Side-chain substitutions in an antibody Fv designed against a single-stranded DNA-binding protein

The starting design was an antibody Fv that sat against a Synechococcales single-stranded DNA-binding protein, with heavy-chain loops along the target's first strand and light-chain loops beside an arginine-rich segment. Every structure and every statement about binding here comes from computational prediction, not measurement. Numbering is sequential along each chain.

Target sequence: MTASITLVGRAATPLAAVFYESGSVRVTFAVTINRRRFGGPSEPFFLELWGKPAQRAHDEVQLGALIGVVGDLRMQDGKPWILVDRLEVLCAPCSDAAEVA

Starting Fv: VH: EVQLVESGGGLVQPGGSLRLSCAASGFDLSLYAIHWVRQAPGKGLEWVAYIGLVFDYTYYADSVKGRFTISADTSKNTAYLQMNSLRAEDTAVYYCARVDELVLILDDGGLGFAYWGQGTLVTVSS VL: DIQMTQSPSSLSASVGDRVTITCRASQSIDDDLAWYQQKPGKAPKLLIYSASSLQSGVPSRFSGSRSGTDFTLTISSLQPEDFATYYCQQDYDDSLTFGQGTKVEIK

Computed backbone of the complex, before any changes:
């Protein structure tokens, strides 16, 4: 079973892209959210993107960018992975404490 | 269809122990946090404990710290509340609960518990 | 702990009345508040999340609002099935807390 997830967080690693001869593109990277509650540190979710969302992420997402993500969450090798359906860049990387609200 | 079913309630003497179960169906427990909430007879709701399995976090209300342990067995899709050193004030209906969707907007709260079990009664009496 | 103070503790109203229940937080909690309805012998039912968002399947006569640390649940036209006890709940910090409840009785 998987679960639908909506998340807003910051790109925490450089994007890794693989371009295939078929014309497919696969992008992976990590996103973190800040946890205020329940004592937890920022924890990474690992994103997997294919096709047009992957091309847009490759073109638009920089390390530290604030992004919105909708996709399907699964646990893989003890790590939370999201197969991304939709990704939007909400804010380019900056040092300010801009918040989604 | 998401369902939560509590079991394991009963009558126990002060100082005794019980283990409650929260059997989950219709979703993967490893992807969600499970909360325990209790309600003493004729009283309001009180949050008890939380387990999040994505990052292996647990947290307890001060009233139960050191006496209660929350855990889960993801192979059985079941969460547990081990209750030790029970007191009369622990008498309550115990519910397990879960949020509706995974919405993680900069650790935003206020999502509330959309799914609740039917509750299981724990009576601590001599 | 963040204390949630509900008022009134009980009220009586007629079918069709506008009913307002207030919950005050002891500190700022942003919009991190939910409202529940509970009928005798039943688990609570989520009505409102994030202070003002209506849960799926909940009638539109229920609404929530916030002014600073004061949160309001409104039932615009009370129905017979709305006889219940209502709770607010914050989850802003690690120690989730509920209000003490408001019992709504129909005249």
């Amino acid at each position: 079973m998987t679960a639908s997830i909506t998340l807003v967080g910051r790109a925490a690693t450089p994007l890794a892209a693989v371009f295939y001869e078929s014309g497919s593109v696969r992008v992976t990277f990590a996103v973190t959210i800040n946890r205020r509650r329940f004592g937890g540190p920022s924890e990474p979710f690992f994103l997997e993107l294919w096709g047009k969302p992957a091309q847009r992420a490759h073109d638009e997402v920089q390390l530290g960018a604030l992004i919105g993500v909708v996709g399907d969450l699964r646990m893989q090798d003890g790590k939370p992975w999201i197969l991304v359906d939709r990704l939007e860049v909400l804010c380019a990387p900056c040092s300010d404490a801009a918040e989604v609200a | 269809e998401v369902q939560l079913v509590e079991s394991g309630g009963g009558l126990v003497q002060p100082g005794g122990s019980l283990r409650l179960s929260c059997a989950a169906s219709g979703f993967d427990l490893s992807l969600y946090a499970i909360h325990w909430v209790r309600q003493a007879p004729g009283k309001g709701l009180e949050w008890v404990a939380y387990i999040g399995l994505v990052f292996d976090y647990t947290y307890y209300a001060d009233s139960v710290k050191g006496r209660f342990t929350i855990s889960a067995d993801t192979s059985k899709n079941t969460a547990y509340l081990q209750m030790n050193s029970l007191r009369a004030e622990d008498t309550a209906v115990y519910y397990c609960a879960r949020v509706d969707e995974l919405v993680l907007i900069l650790d935003d709260g206020g999502l509330g518990f959309a799914y609740w079990g039917q509750g299981t009664l724990v009576t601590v009496s001599s | 702990d963040i204390q949630m103070t509900q008022s009134p503790s009980s009220l009586s109203a007629s079918v069709g009345d506008r009913v307002t229940i207030t919950c005050r937080a002891s500190q700022s909690i942003d919009d991190d508040l939910a409202w529940y309805q509970q009928k005798p012998g039943k688990a609570p039912k989520l009505l409102i999340y994030s202070a003002s968002s209506l849960q799926s399947g909940v009638p539109s006569r229920f609404s929530g609002s916030r002014s600073g640390t004061d949160f309001t649940l409104t039932i615009s036209s009370l129905q017979p099935e709305d006889f219940a006890t209502y709770y607010c709940q914050q989850d802003y910090d690690d120690s989730l807390t509920f209000g003490q409840g408001t019992k709504v009785e129909i005249k």

In CDR-H3, heavy-chain L102 and L104 formed backbone hydrogen bonds with the target strand at T6 and V8. Heavy-chain L31, V54 and F55 covered a largely nonpolar surface that included target F45, L73, M75 and P80. Light-chain D32 and D91 paired with target R36 and R37, while both chains surrounded target F38. Each variant was built on, and compared with, the current lead.

Heavy-chain G109D + light-chain Y92L was predicted to be tolerated, and the starting design remained the lead. The new aspartate formed salt bridges with target R35 and R37, where glycine had only grazed R37. However, the leucine lost the tyrosine's contact and backbone hydrogen bond with target R36, and light-chain D91 lost its salt bridge to R37. Gains and losses may have cancelled.

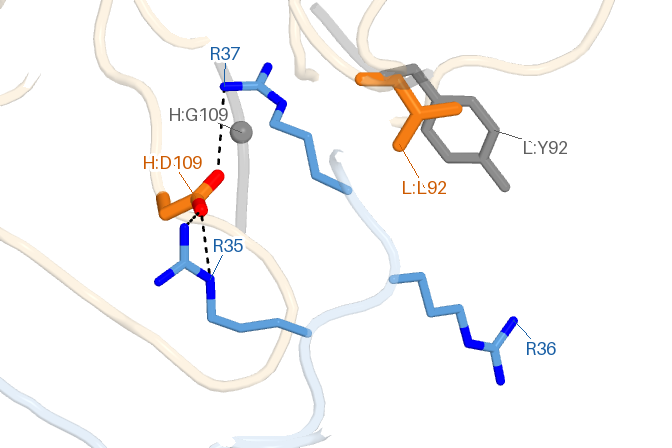
Heavy-chain G109D + light-chain Y92L near target R35, R36 and R37, with old side chains in gray, new ones in orange and target residues in blue. Dashes in these pictures mark polar contacts in a single prediction; the text follows the consensus of the predictions, so the two can differ.

Heavy-chain E101R, in CDR-H3, was predicted to be advantageous and became the current lead. Neither residue touched the target consistently, although heavy-chain F55 gained contact with target S42, and heavy-chain Y57 with F38. The local contacts did not explain the improvement.

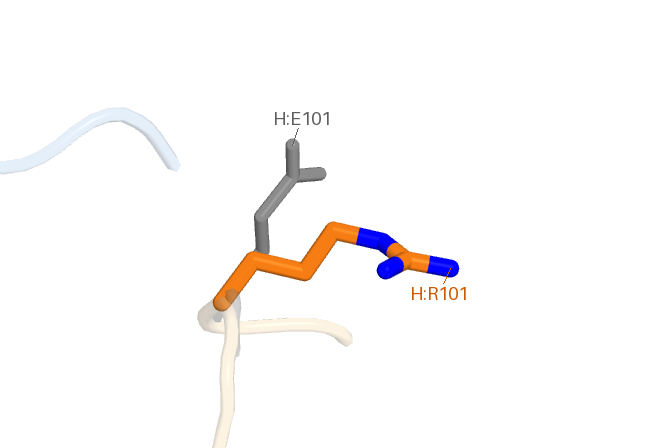
Heavy-chain E101R, with no target residue close enough to be drawn.

For heavy-chain F27Y + Y32G, the prediction was severely damaging. In the lead, these CDR-H1 residues brushed target M1 and rested against A3, respectively; the variant could not be placed reliably. Replacing a ring with glycine may have loosened the loop, but the two substitutions were not separated.

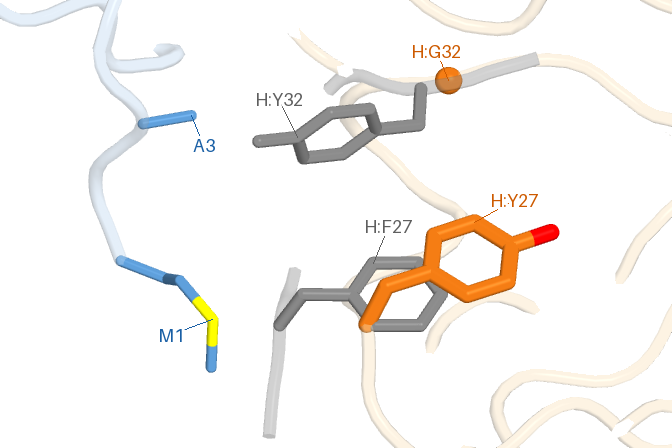
Heavy-chain F27Y + Y32G beside target M1 and A3.

Light-chain D94G was predicted to be highly damaging. This CDR-L3 aspartate had lain against target R37 and hydrogen-bonded to the backbone of F38, and without it no dependable complex emerged. Glycine offers no polar side chain and adds flexibility, either of which could have mattered.

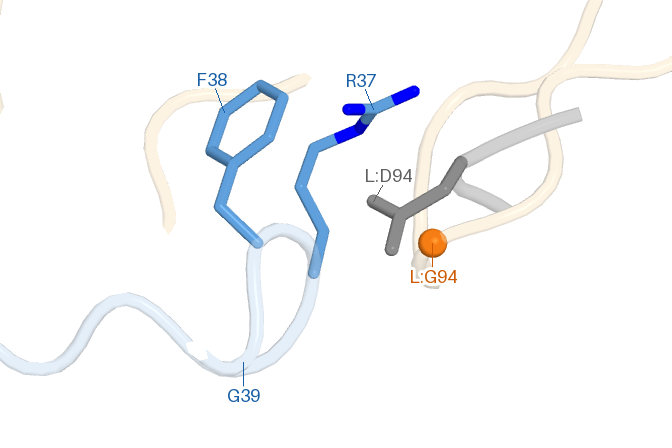
Light-chain D94G with target R37, F38 and G39.

Heavy-chain F55S, in CDR-H2, was predicted to be strongly damaging. The phenylalanine had spanned target S42, E43, F45 and P80, whereas the serine variant had no well-defined placement. A small polar side chain probably could not cover the nonpolar rings of F45 and P80.

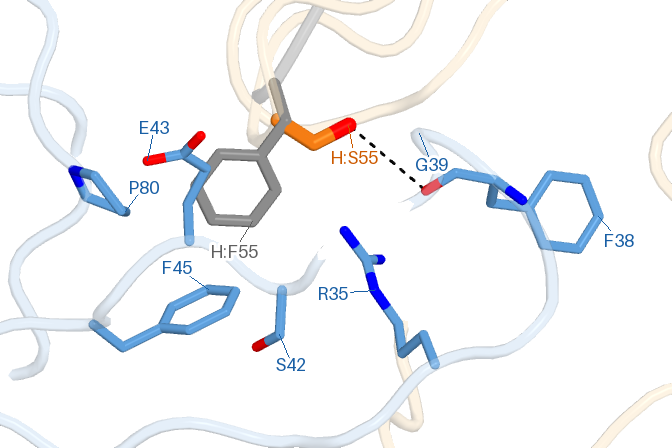
Heavy-chain F55S amid target R35, F38, G39, S42, E43, F45 and P80.

The prediction for light-chain D91W was damaging. The CDR-L3 aspartate had held target R37 through both a salt bridge and a backbone hydrogen bond. Tryptophan removed the complementary charge and added bulk, and the position of this variant on the target was uncertain.

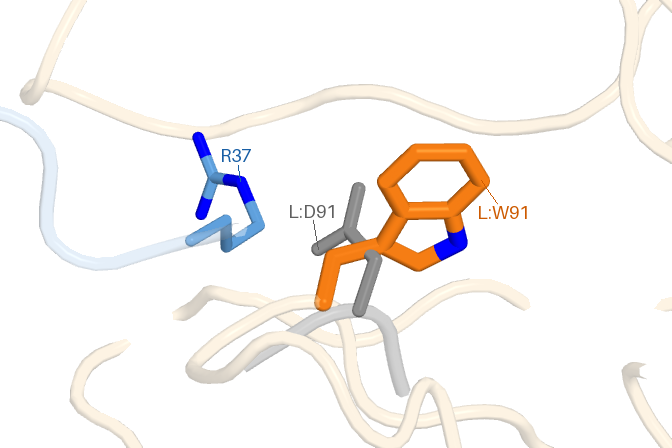
Light-chain D91W next to target R37.

Light-chain D93M was predicted to be damaging. The aspartate had only skimmed target R36 and R37, and methionine was similarly peripheral to R35, R37 and F38. Neighbouring light-chain Y92, however, lost its hold on R36, and heavy-chain contacts shifted, with gains around target F38, G39 and P41. The aspartate may have helped indirectly, by positioning CDR-L3 beside the arginines.

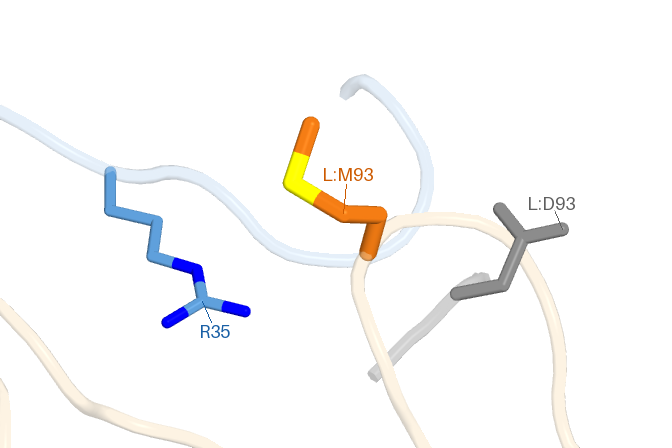
Light-chain D93M near target R35, with the old binder laid onto the new pose.

Heavy-chain L102F was predicted to be very damaging. Leucine had nestled against target I5 while its backbone paired with T6; with phenylalanine, no reliable binding geometry was found. Both are hydrophobic, so the site appeared to select for shape as well, perhaps because a rigid ring would disturb the backbone pairing.

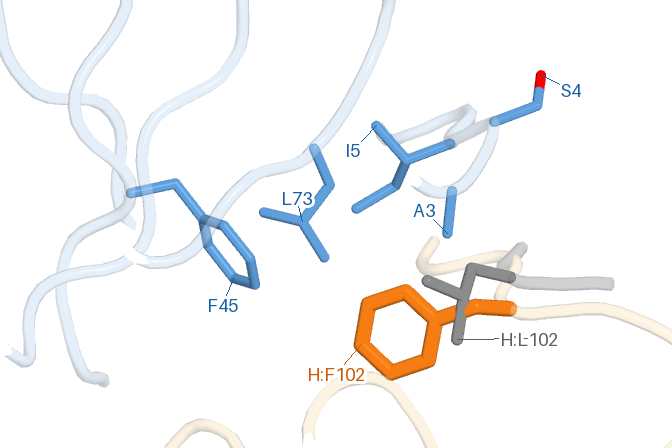
Heavy-chain L102F among target A3, S4, I5, F45 and L73.

Heavy-chain D107M + light-chain Y92W gave a severely damaging prediction. Both original residues had contacted target R36, the tyrosine also through a backbone hydrogen bond, and the variant lacked a credible docked structure. Lost negative charge or extra bulk beside the arginine could have been responsible.

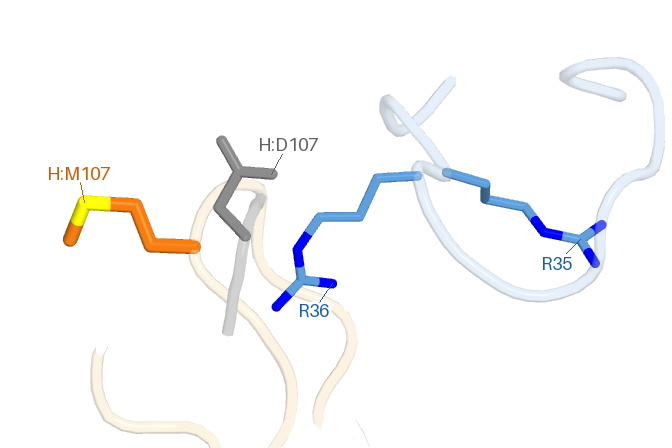
Heavy-chain D107M with target R35 and R36.

Heavy-chain V54I + L106F was predicted to be advantageous and was carried forward. In the lead, valine had reached only target P80, whereas isoleucine also reached F45 and M75. In CDR-H3, phenylalanine settled against target N34, replacing the leucine's glancing contacts. Light-chain L96 also gained contact with target F38, while heavy-chain F55 lost S42. Fuller coverage by larger nonpolar side chains was a plausible cause, though neither substitution was tested alone.

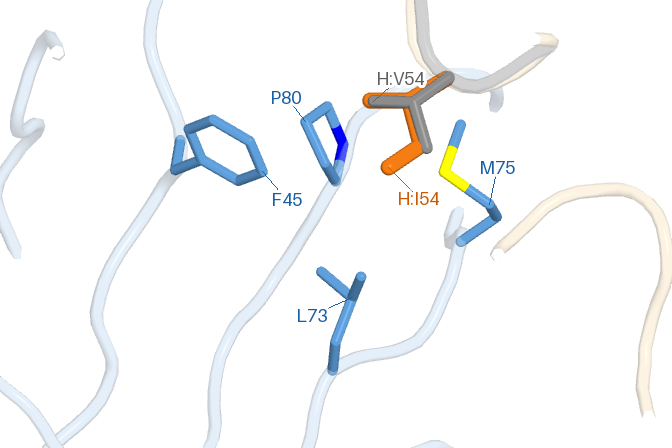
Heavy-chain V54I against target F45, L73, M75 and P80.

Heavy-chain Y50G + light-chain Y92S was predicted to be damaging. Glycine gave up the CDR-H2 tyrosine's contact with target F38. Serine kept the backbone hydrogen bond to target R36 and added a side-chain one, but no longer lay against the arginine. The added polar contact apparently did not make up for removing the aromatic rings.

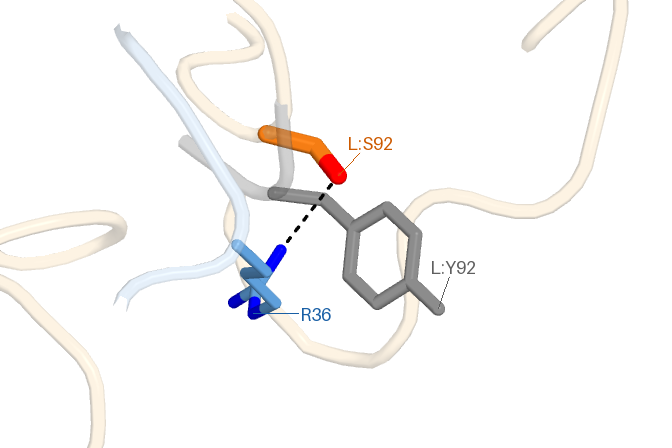
Light-chain Y92S beside target R36.

Light-chain D91Y was predicted to be damaging. Tyrosine retained the backbone hydrogen bond to target R37 but could not form the salt bridge. Contacts between heavy-chain I54 and target F45, and between light-chain L96 and target F38, also disappeared. Together with D91W, this suggested that R37 was better served by an acidic partner than an aromatic one.

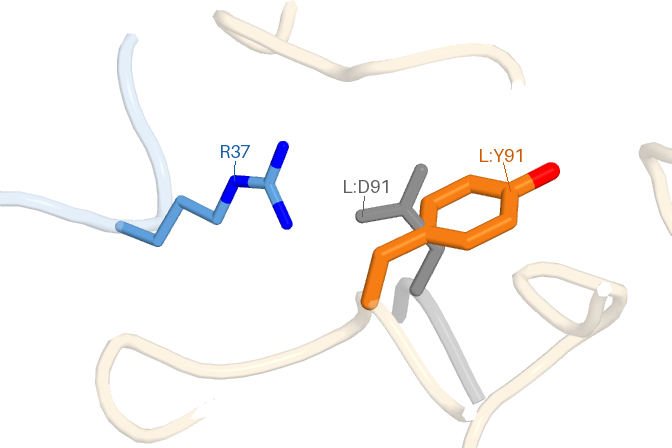
Light-chain D91Y next to target R37.

With heavy-chain L104S, the predicted effect was highly damaging. Leucine had fitted among target I5, I33 and F45 while its backbone bonded to T6 and V8. Serine could in principle make the same backbone bonds, yet the complex became ill-defined, implying that the pairing needed hydrophobic support from the side chain.

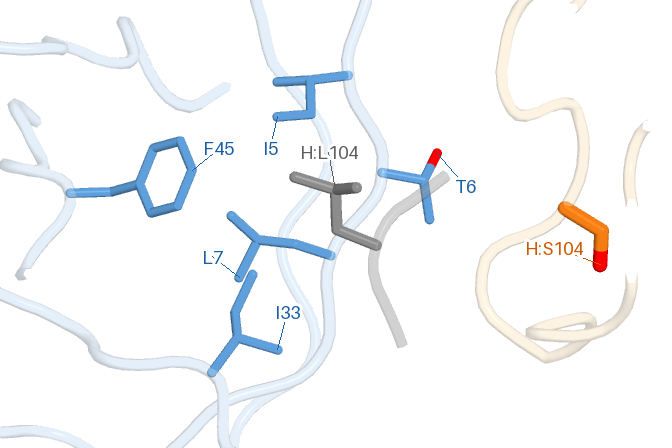
Heavy-chain L104S with target I5, T6, L7, I33 and F45, the variant laid onto the earlier design's pose.

Heavy-chain Y32F was predicted to be advantageous and became the current lead. Both rings rested against target A3, so the contacts gave no direct explanation. Dropping the hydroxyl may have suited alanine's nonpolar surface while preserving the ring that the earlier Y32G had removed.

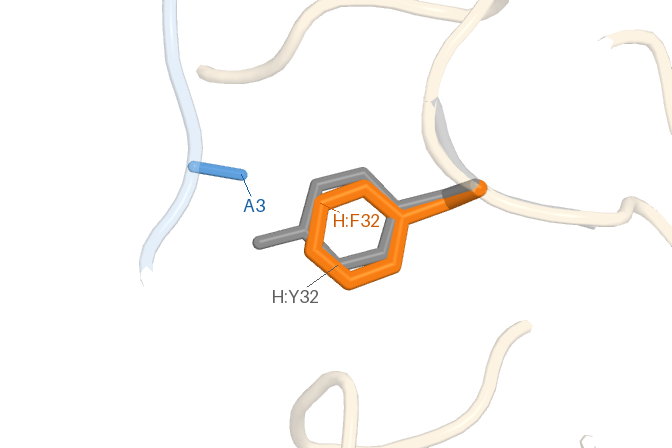
Heavy-chain Y32F against target A3.

Heavy-chain Y50D + F55K was predicted to be strongly damaging. Aspartate exchanged the tyrosine's contact with target F38 for a salt bridge to R37. Lysine touched target S42 and F45 but lost the phenylalanine's contacts with E43, P44 and P80. Heavy-chain H35 and light-chain D94 also parted from F38. The new ion pair seemed a poor replacement for aromatic coverage.

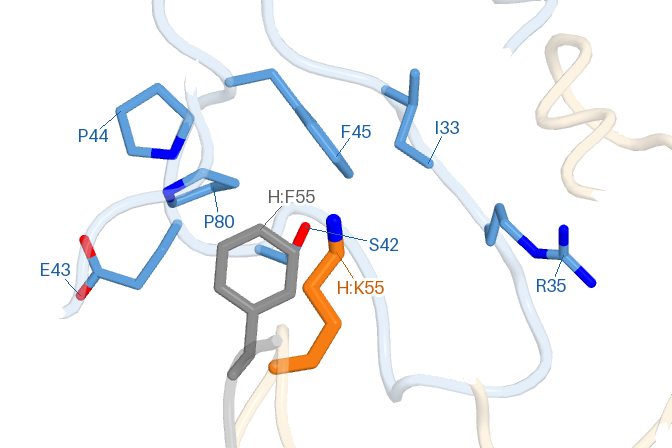
Heavy-chain F55K with target I33, R35, S42, E43, P44, F45 and P80.

Heavy-chain L102D + light-chain L96Y yielded a very damaging prediction. The leucines had contacted target I5 and F38, respectively, and the variant could not be docked with any certainty. A carboxylate against I5 would probably be costly, and L102F had already shown that site to be sensitive, but the light-chain tyrosine may also have contributed.

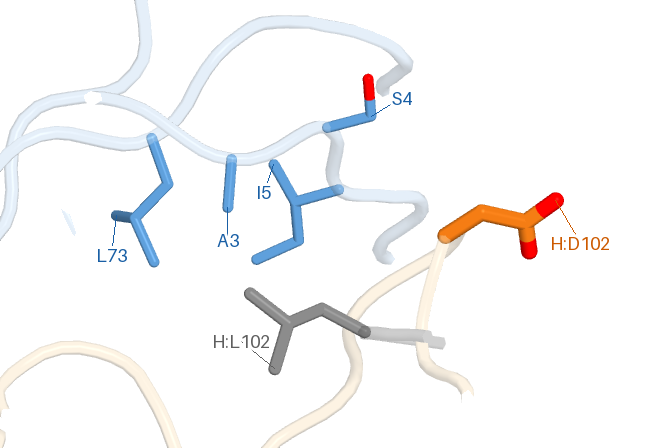
Heavy-chain L102D with target A3, S4, I5 and L73, the variant laid onto the earlier design's pose.

Heavy-chain G52W + D100A was predicted to be advantageous and was retained. Tryptophan reached target F38, with which glycine had made no lasting contact, while position 100 engaged the target in neither form. Heavy-chain F55 gained target I33, F38 and S42, although heavy-chain D28, L31 and H35 lost M1, A3 and F38, respectively. The new ring offered a likely explanation, but an indirect effect of D100A could not be excluded.

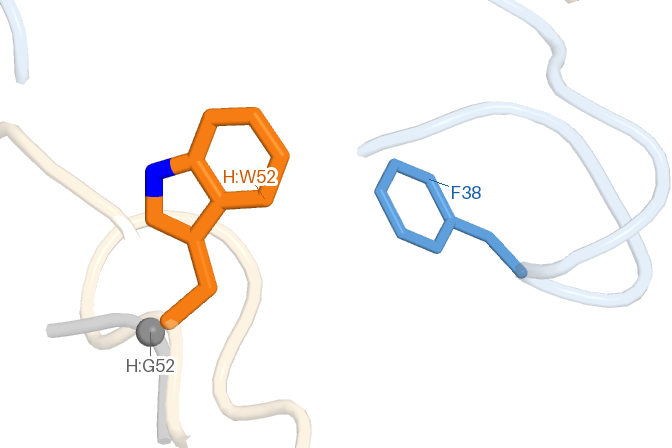
Heavy-chain G52W against target F38.

This last variant was the best overall, with a confidently modelled interface and predicted binding far better than that of the starting design. It carried heavy-chain Y32F + G52W + V54I + D100A + E101R + L106F and an unchanged light chain.

Final Fv: VH: EVQLVESGGGLVQPGGSLRLSCAASGFDLSLFAIHWVRQAPGKGLEWVAYIWLIFDYTYYADSVKGRFTISADTSKNTAYLQMNSLRAEDTAVYYCARVARLVLIFDDGGLGFAYWGQGTLVTVSS VL: DIQMTQSPSSLSASVGDRVTITCRASQSIDDDLAWYQQKPGKAPKLLIYSASSLQSGVPSRFSGSRSGTDFTLTISSLQPEDFATYYCQQDYDDSLTFGQGTKVEIK

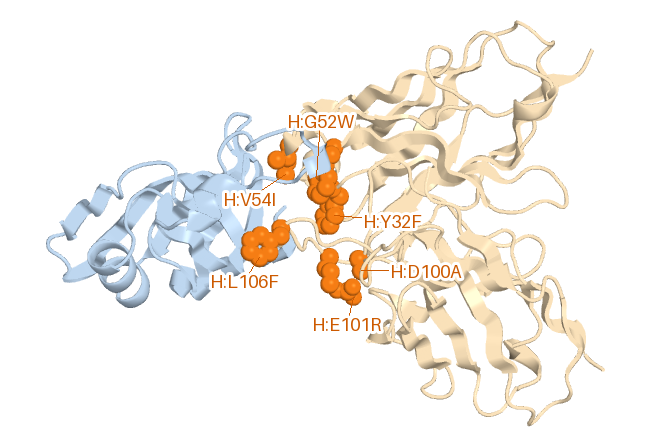
The final complex, with the target in pale blue, the binder in pale orange and side chains that differ from the start as orange spheres.

Taken together, the predictions favored a hydrophobic heavy-chain surface built around backbone pairing with target T6 and V8. Leucine suited heavy-chain positions 102 and 104, beside target I5, L7 and I33. Around target F38 and F45, the preferred arrangement was aromatic W52 and F55 with aliphatic I54, all on the heavy chain. Heavy-chain F32 covered target A3, and heavy-chain F106 finally lay against target V8 and L66. The arginine-rich segment favored acidic partners, with light-chain D91 and D94 at target R37, and heavy-chain D107 at R36 alongside light-chain Y92.

The predictions argued against small polar or charged residues at the hydrophobic anchors, aromatic replacements at heavy-chain 102 or light-chain 91, and removal of the CDR-L3 aspartates. Variants that stripped the rings from heavy-chain 32 or 50 also fared poorly, though always with a second substitution. Added salt bridges and hydrogen bonds brought no predicted gain when existing contacts were sacrificed in the same variant.